The target was a bacterial carbamoyltransferase C-terminal domain-containing protein.

Target sequence: MAGLEYELADDIAERTAAQVAQGKIVGWMQGRMECGPRASGNRSLLADPRDPQSKARMNEKVKHREAFRPFAPSCLVERASEFFASGYPSAVMLLVFDVLAGKRSVVPAITHVDGTARVQTVSRDDNPLYWDMISHFEKLTGVPMVMNTSFNDNNEPIVCTPEDAVSCFLKTDSDAIALGSFWVDKTPGGAA

Starting minibinder sequence: MFEVEFPFKSEKKAEDFAKKSREQQKKEQEAGLDPEYYLPIYSVEVEKDEETGITTVVITFEN

Computed backbone of the complex, before any changes:
Amino acid sequence: MAGLEYELADDIAERTAAQVAQGKIVGWMQGRMECGPRASGNRSLLADPRDPQSKARMNEKVKHREAFRPFAPSCLVERASEFFASGYPSAVMLLVFDVLAGKRSVVPAITHVDGTARVQTVSRDDNPLYWDMISHFEKLTGVPMVMNTSFNDNNEPIVCTPEDAVSCFLKTDSDAIALGSFWVDKTPGGAA
Amino acid sequence: MFEVEFPFKSEKKAEDFAKKSREQQKKEQEAGLDPEYYLPIYSVEVEKDEETGITTVVITFEN
Repeated sequence: MAGLEYELADDIAERTAAQVAQGKIVGWMQGRMECGPRASGNRSLLADPRDPQSKARMNEKVKHREAFRPFAPSCLVERASEFFASGYPSAVMLLVFDVLAGKRSVVPAITHVDGTARVQTVSRDDNPLYWDMISHFEKLTGVPMVMNTSFNDNNEPIVCTPEDAVSCFLKTDSDAIALGSFWVDKTPGGAA
Repeated sequence: MFEVEFPFKSEKKAEDFAKKSREQQKKEQEAGLDPEYYLPIYSVEVEKDEETGITTVVITFEN
């Protein structure tokens, strides 16, 4: 934990959304440690889908020398039809949807070169905390989604425990982690 | 159950952090936060390492 600042956030969802909207890369950890192999929404790295530099920044700061895994939006299920040509919800990112042509300039970071995205839809019933975070982002930006990828460094396994998340954070140039209700970021100049 | 350790150079800052964490734990218990979706605090302990002088707040989360 050397070189880290930590605090208890009043509203971790609101804090995280605000930081992502400011261009920060934030590790997000919620829910039981018995996460599945994808961990989307429970063990995610989050970035701003509106910033065309978000993909490059994620690759440079976190995934390092390897080609970044495909970026995917996590989008409020209620608003997905405004951005994606889809006939039904995709809670597990199994489907590739066309990003509507008029929206590709709004969310360039999650739009693949062929105009598509592998979309996760998020419902409040299925993931109330993650939904709440994305809702705060939408309130701030008008955009009902965040760019997400697995919470790991390079080809390492997705983090499972709070200790794994801190270890991964310390190895990368990501800006912060939201660890339950705890906000953890790096202090310039590093003091424990 | 899993832990995370928050070390502090200042015992006062560690105790203030622990106090806030216990207040959050109480709020989480009163709200009945479901561990399926949240990462609720189970316990908050404060430990001082006599060798280094570092005071550590140890947060244990519900599993």

Every structure and every shift in binding described here came from computation, not experiment.

## Trial 1: Lys20

The starting design was the first template, the best design so far. Leucine went in place of Lys20, a binder helix residue that only grazed the target's Leu8. The variant was predicted to bind more weakly. It had no reliable pose, and so faint an original contact left the loss unexplained.

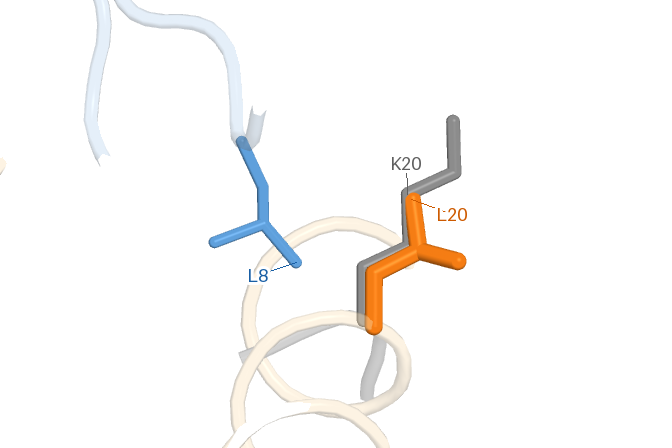
Leucine in place of Lys20 near target Leu8, with the old side chain gray, the new one orange and target residues blue. Only one of the repeated predictions is pictured each time, with dashes for its possible hydrogen bonds; the description keeps to bonds found in a majority of the models.

## Trial 2: Leu39

Isoleucine was tried in place of Leu39, a binder loop residue resting on the target's Met29, Leu179 and Gly180. By the model, binding became far less likely. No dependable pose emerged. Both residues are hydrophobic and equal in size, so isoleucine's branch nearer the backbone probably spoiled the fit.

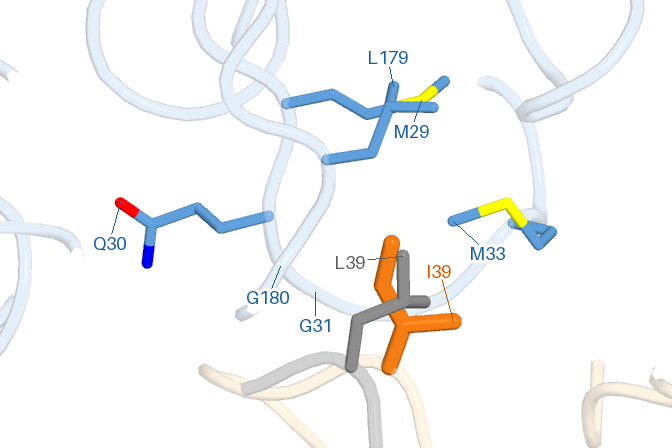
Isoleucine in place of Leu39, with target Met29, Leu179 and Gly180.

## Trial 3: Phe2

The binder received methionine in place of Phe2, which lay against the target's Thr161 and Pro162. This was predicted to improve binding greatly, and the variant became the template. Met2 kept Pro162, left Thr161 and reached the target's Met29, Arg32 and Met33. A flexible hydrophobic chain may have settled where a rigid ring could not.

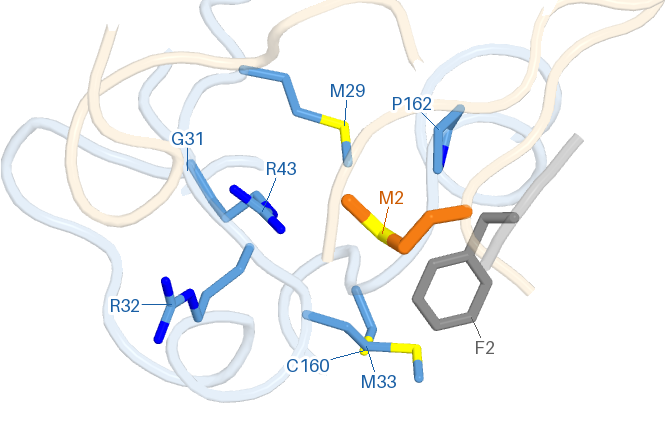
Methionine in place of Phe2, with target Met29, Arg32, Met33 and Pro162.

## Trial 4: Phe17

Tyrosine went in place of Phe17, which reached from the binder's helix to the target's Tyr6, Glu7 and Phe182. Predicted binding was much weaker. The variant could not be placed with confidence. Tyrosine adds only a hydroxyl, which perhaps lacked room or a hydrogen-bonding partner among the aromatic rings.

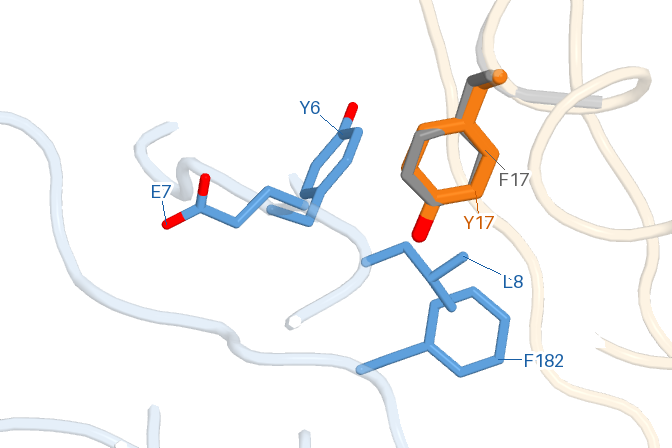
Tyrosine in place of Phe17, laid onto the template's pose, with target Tyr6, Glu7, Leu8 and Phe182.

## Trial 5: Glu28

Arginine was put in place of Glu28, a binder helix residue that just brushed the target's Ser181. The change was predicted to impair binding severely. No trustworthy pose was found. Charge reversal or added bulk may have mattered, but this trial could not separate them.

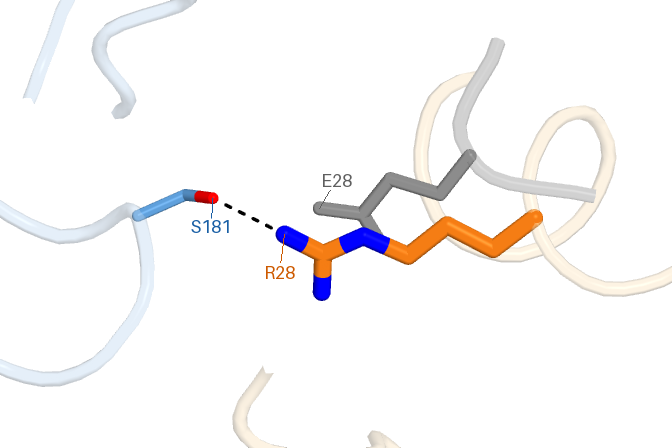
Arginine in place of Glu28, with target Ser181.

## Trial 6: Gln24

Serine stood in place of the binder's Gln24, which packed against the target's Leu8 and Ser181 and hydrogen-bonded to the latter. This design was less likely to bind, by the model. Ser24 retained only Leu8, probably being too short to reach Ser181. The binder's Glu3 also came near the like-charged target Glu163.

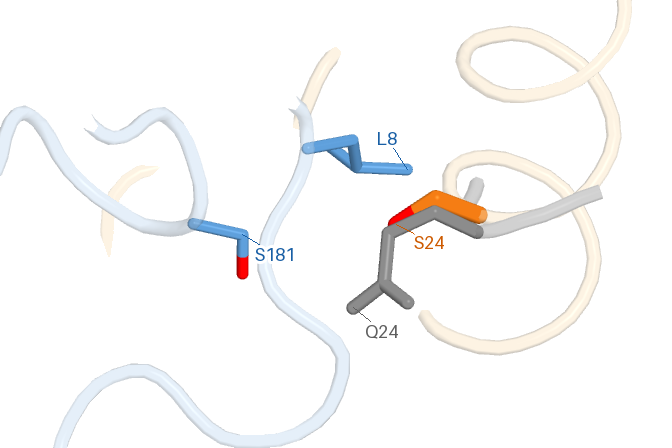
Serine in place of Gln24, with target Leu8 and Ser181.

## Trial 7: Glu28

Alanine went in place of the binder's Glu28, at the edge of the target's Ser181. The variant was predicted to bind far more weakly. Its pose was uncertain. Since a small neutral residue fared as poorly as arginine, added bulk or positive charge could not account for both losses.

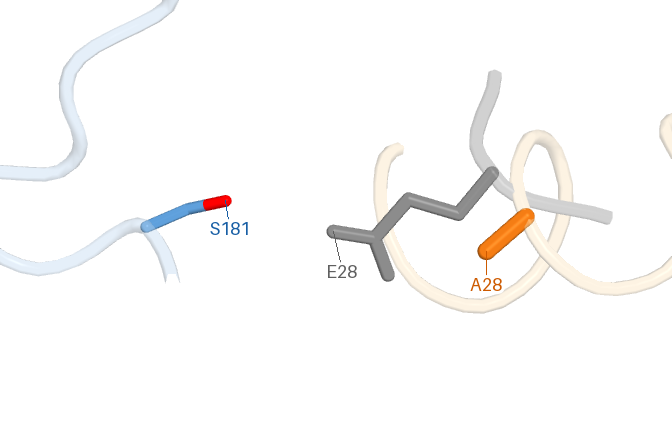
Alanine in place of Glu28, with target Ser181.

## Trial 8: Glu3

Phenylalanine was tried in place of Glu3, a binder strand residue skimming the target's Pro162 and Glu163. Predicted binding hardly moved. The ring lay against Glu163, while the target's Arg32 lost contact with binder Met2 and gained it with Pro35. This peripheral position apparently had little use for extra hydrophobic surface.

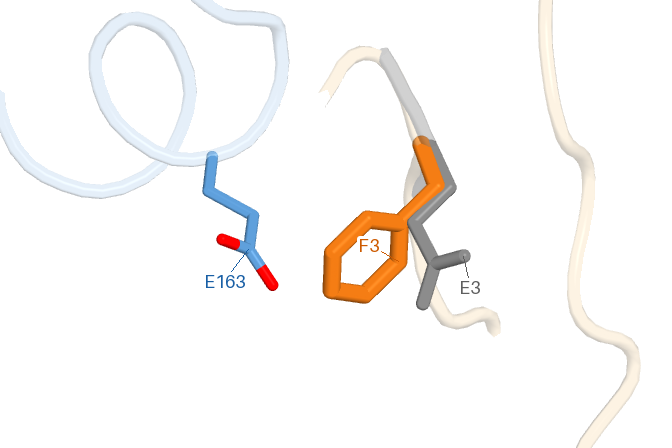
Phenylalanine in place of Glu3, with target Glu163.

## Trial 9: Glu28

The binder took glutamine in place of Glu28, which only grazed the target's Ser181. This was predicted to impair binding. Yet Gln28 hydrogen-bonded to Ser181, binder Tyr37 gained contact with target Asn127, and binder Leu39 with target Met29 and Gln30. These gains did not explain the loss. Arginine, alanine and glutamine all removed a negative charge, suggesting that the charge mattered.

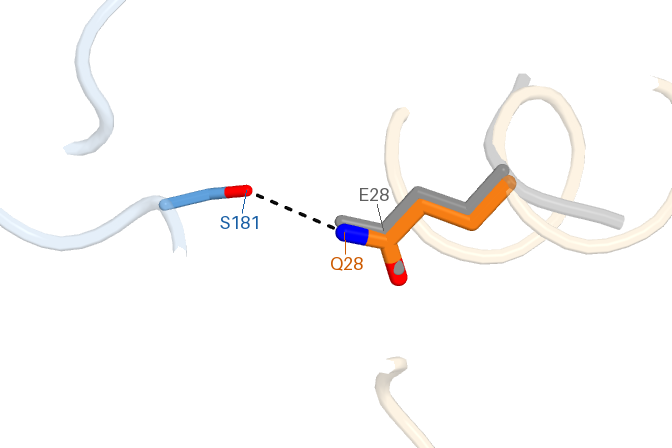
Glutamine in place of Glu28, with target Ser181.

## Trial 10: Glu36

Lysine went in place of Glu36, a binder loop residue salt-bridged to the target's Arg32. By the model, the variant was about as likely to bind as the template. Lys36 lost the bridge and only brushed the target's Gly31 and Arg32. The ion pair probably contributed little, as is common where water competes for charges.

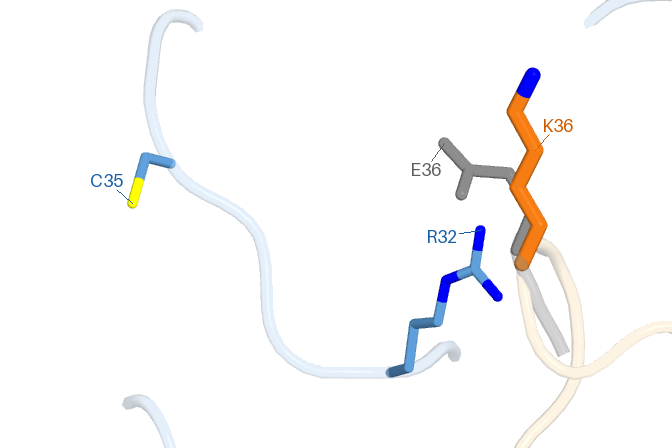
Lysine in place of Glu36, with target Arg32 and Cys35.

## Trial 11: Glu3

Aspartate was put in place of the binder's Glu3, on the fringe of the target's Pro162 and Glu163. Binding was predicted to stay much the same. Asp3 sat near the like-charged Glu163, but any repulsion was apparently too weak to matter.

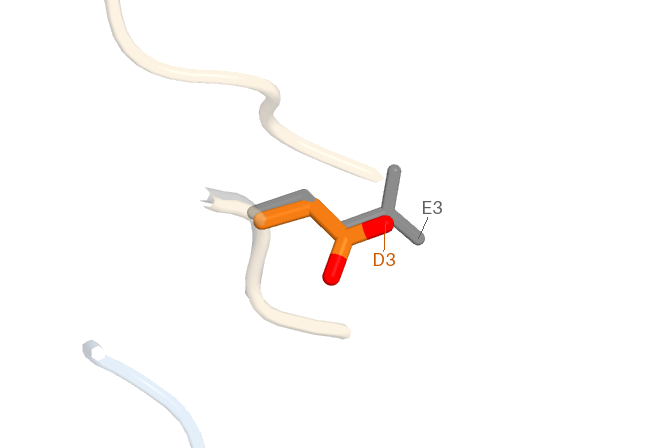
Aspartate in place of Glu3, with no target residue close enough to be drawn.

## Trial 12: Tyr38

Methionine stood in place of the binder's Tyr38, which covered the target's Pro128 and Leu129 and made a backbone-to-backbone hydrogen bond with Gly31. The design was predicted to bind much more weakly. Met38 kept that bond and Leu129 but lost Pro128, suggesting that the broad ring mattered. Elsewhere, target Arg32 lost its contacts with binder Met2 and Glu36, and new ones made by binder Met2, Val4 and Asn63 apparently did not compensate.

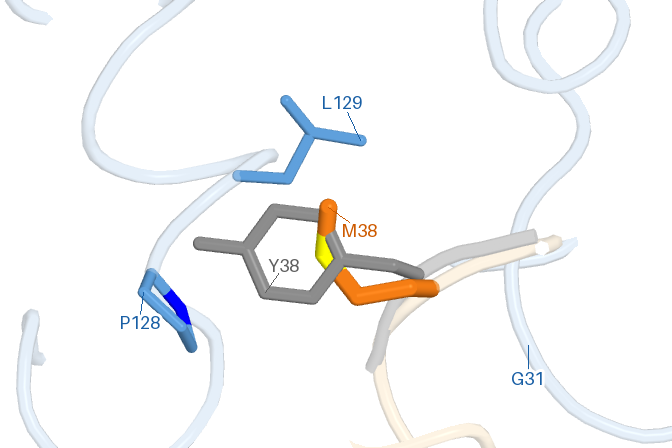
Methionine in place of Tyr38, with target Gly31, Pro128 and Leu129.

## Trial 13: Phe61

Alanine went in place of Phe61, a binder strand residue pressed against the target's Pro162 and Phe182. The model rated binding far less likely. It gave no reliable pose. Removing the ring probably left a hydrophobic gap, and may also have loosened the binder's fold.

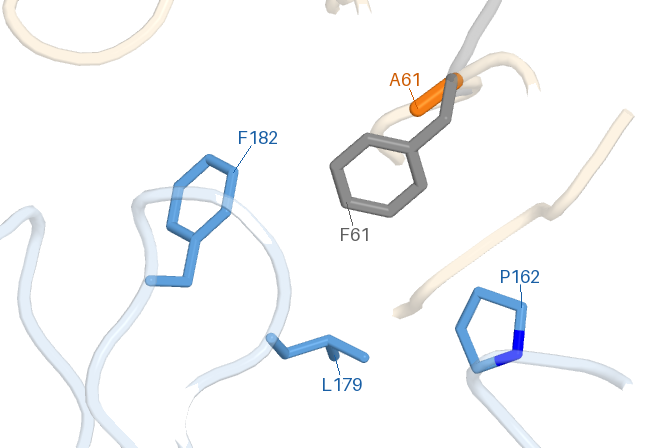
Alanine in place of Phe61, laid onto the template's pose, with target Pro162, Leu179 and Phe182.

## Trial 14: Tyr37

Asparagine was tried in place of the binder's Tyr37, which touched the target's Asp126 and Pro128 and formed a backbone hydrogen bond to Gln30. The variant was predicted to bind more tightly and became the template. Asn37 kept the bond and Pro128 but left Asp126, while target Arg32 traded contact with binder Met2 for Pro35. A small polar residue may have suited this loop and its acidic neighbour better than a bulky ring.

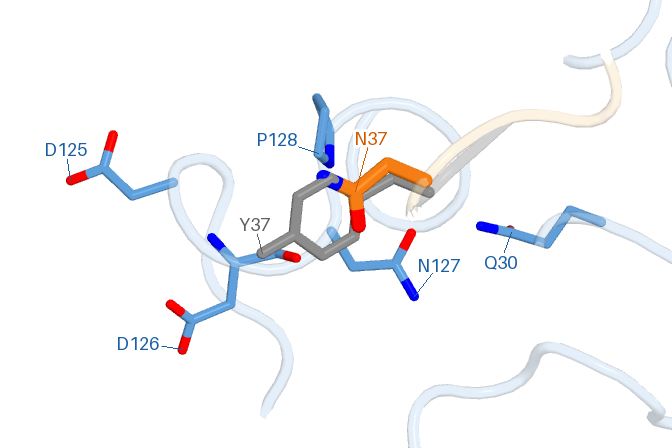
Asparagine in place of Tyr37, with target Gln30, Asp126, Asn127 and Pro128.

## Trial 15: Glu36

Aspartate went in place of the binder's Glu36, which paired with the target's Arg32 and sat near the like-charged Glu34. The change was predicted to leave binding essentially unaltered. Asp36 kept the salt bridge and also packed against Arg32. Together with the lysine result, this suggested that neither length nor charge mattered much here.

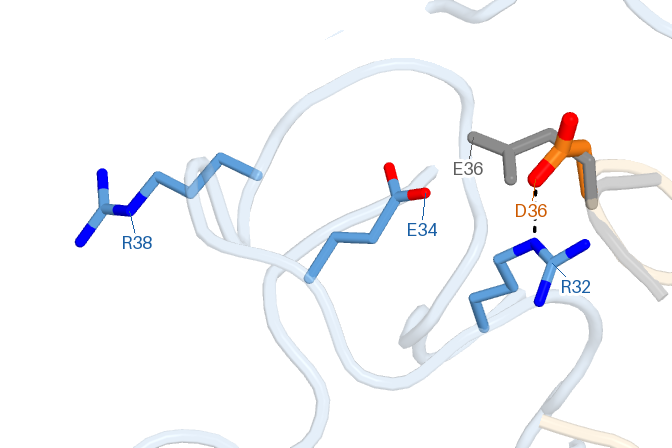
Aspartate in place of Glu36, with target Arg32, Glu34 and Arg38.

## Trial 16: Glu3

Proline was put in place of the binder's Glu3, which made glancing contact with the target's Pro162 and Glu163. This was predicted to impair binding sharply. Pro3 just grazed Glu163, and target Pro162 lost binder Met2 while gaining Val4. Since phenylalanine and aspartate were tolerated, the likely cause was proline's constrained backbone distorting the strand and displacing Met2.

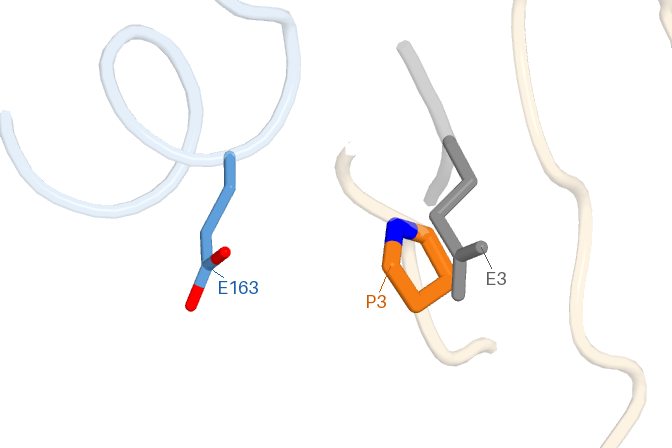
Proline in place of Glu3, with target Glu163.

## Trial 17: Pro35

The binder received glutamine in place of Pro35, a loop residue that leaned on the target's Arg32 and hydrogen-bonded to it backbone to backbone. Binding became much less likely, by the model. Gln35 kept the bond but lost the packing. Proline probably supplied both a contact surface and stiffness for the loop.

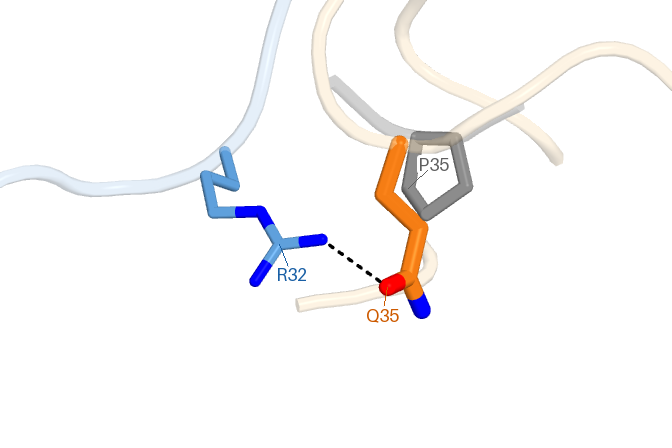
Glutamine in place of Pro35, with target Arg32.

## Trial 18: Phe6

Tyrosine went in place of the binder's Phe6, a strand residue nestled against the target's Met1, Tyr6 and Phe182. Predicted binding weakened greatly. No dependable pose remained. As at binder position 17, the hydroxyl was probably hard to accommodate in a hydrophobic cluster.

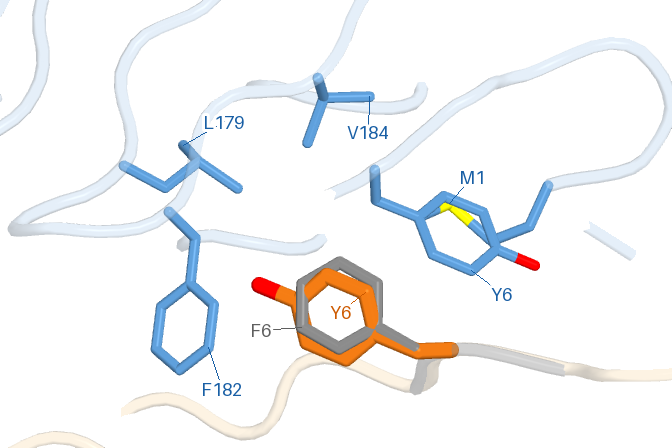
Tyrosine in place of Phe6, laid onto the template's pose, with target Met1, Tyr6, Leu179, Phe182 and Val184.

## The final design and the target's preferences

The best design carried methionine in place of Phe2 and asparagine in place of Tyr37. It was predicted to bind far more tightly than the starting design, with a confidently modelled interface.

Final sequence: MMEVEFPFKSEKKAEDFAKKSREQQKKEQEAGLDPENYLPIYSVEVEKDEETGITTVVITFEN

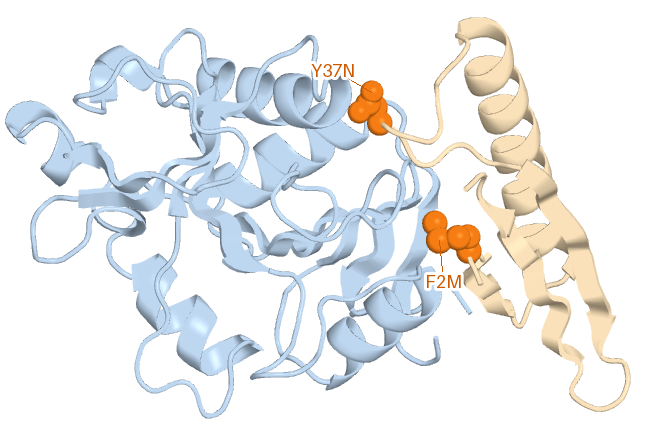
The final complex, with the target pale blue, the binder pale orange and side chains that differ from the start as orange spheres.

The predictions favored a hydrophobic cluster around the target's Tyr6 and Phe182, with phenylalanine at binder positions 6, 17 and 61. The binder's Phe8, Ile41 and Ile59 contributed contacts but went untested. Flexible methionine was preferred at position 2, although it finally retained only its contact with target Pro162.

Along the target's Gln30 to Arg32, the predictions favored a binder loop making backbone hydrogen bonds, with rigid Pro35, small polar Asn37 and aromatic Tyr38 over target Pro128 and Leu129, followed by Leu39 against target Leu179 and Gly180. Near target Ser181, they favored the binder's long polar Gln24 and acidic Glu28. Lys20 was also preferred to leucine, for unclear reasons.

Binder positions 3 and 36 tolerated varied side chains, apart from proline at 3. The predictions argued against adding hydroxyls at 6 or 17, branching near the backbone at 39, removing the rings at 35, 38 or 61, shortening 24, and losing the negative charge at 28.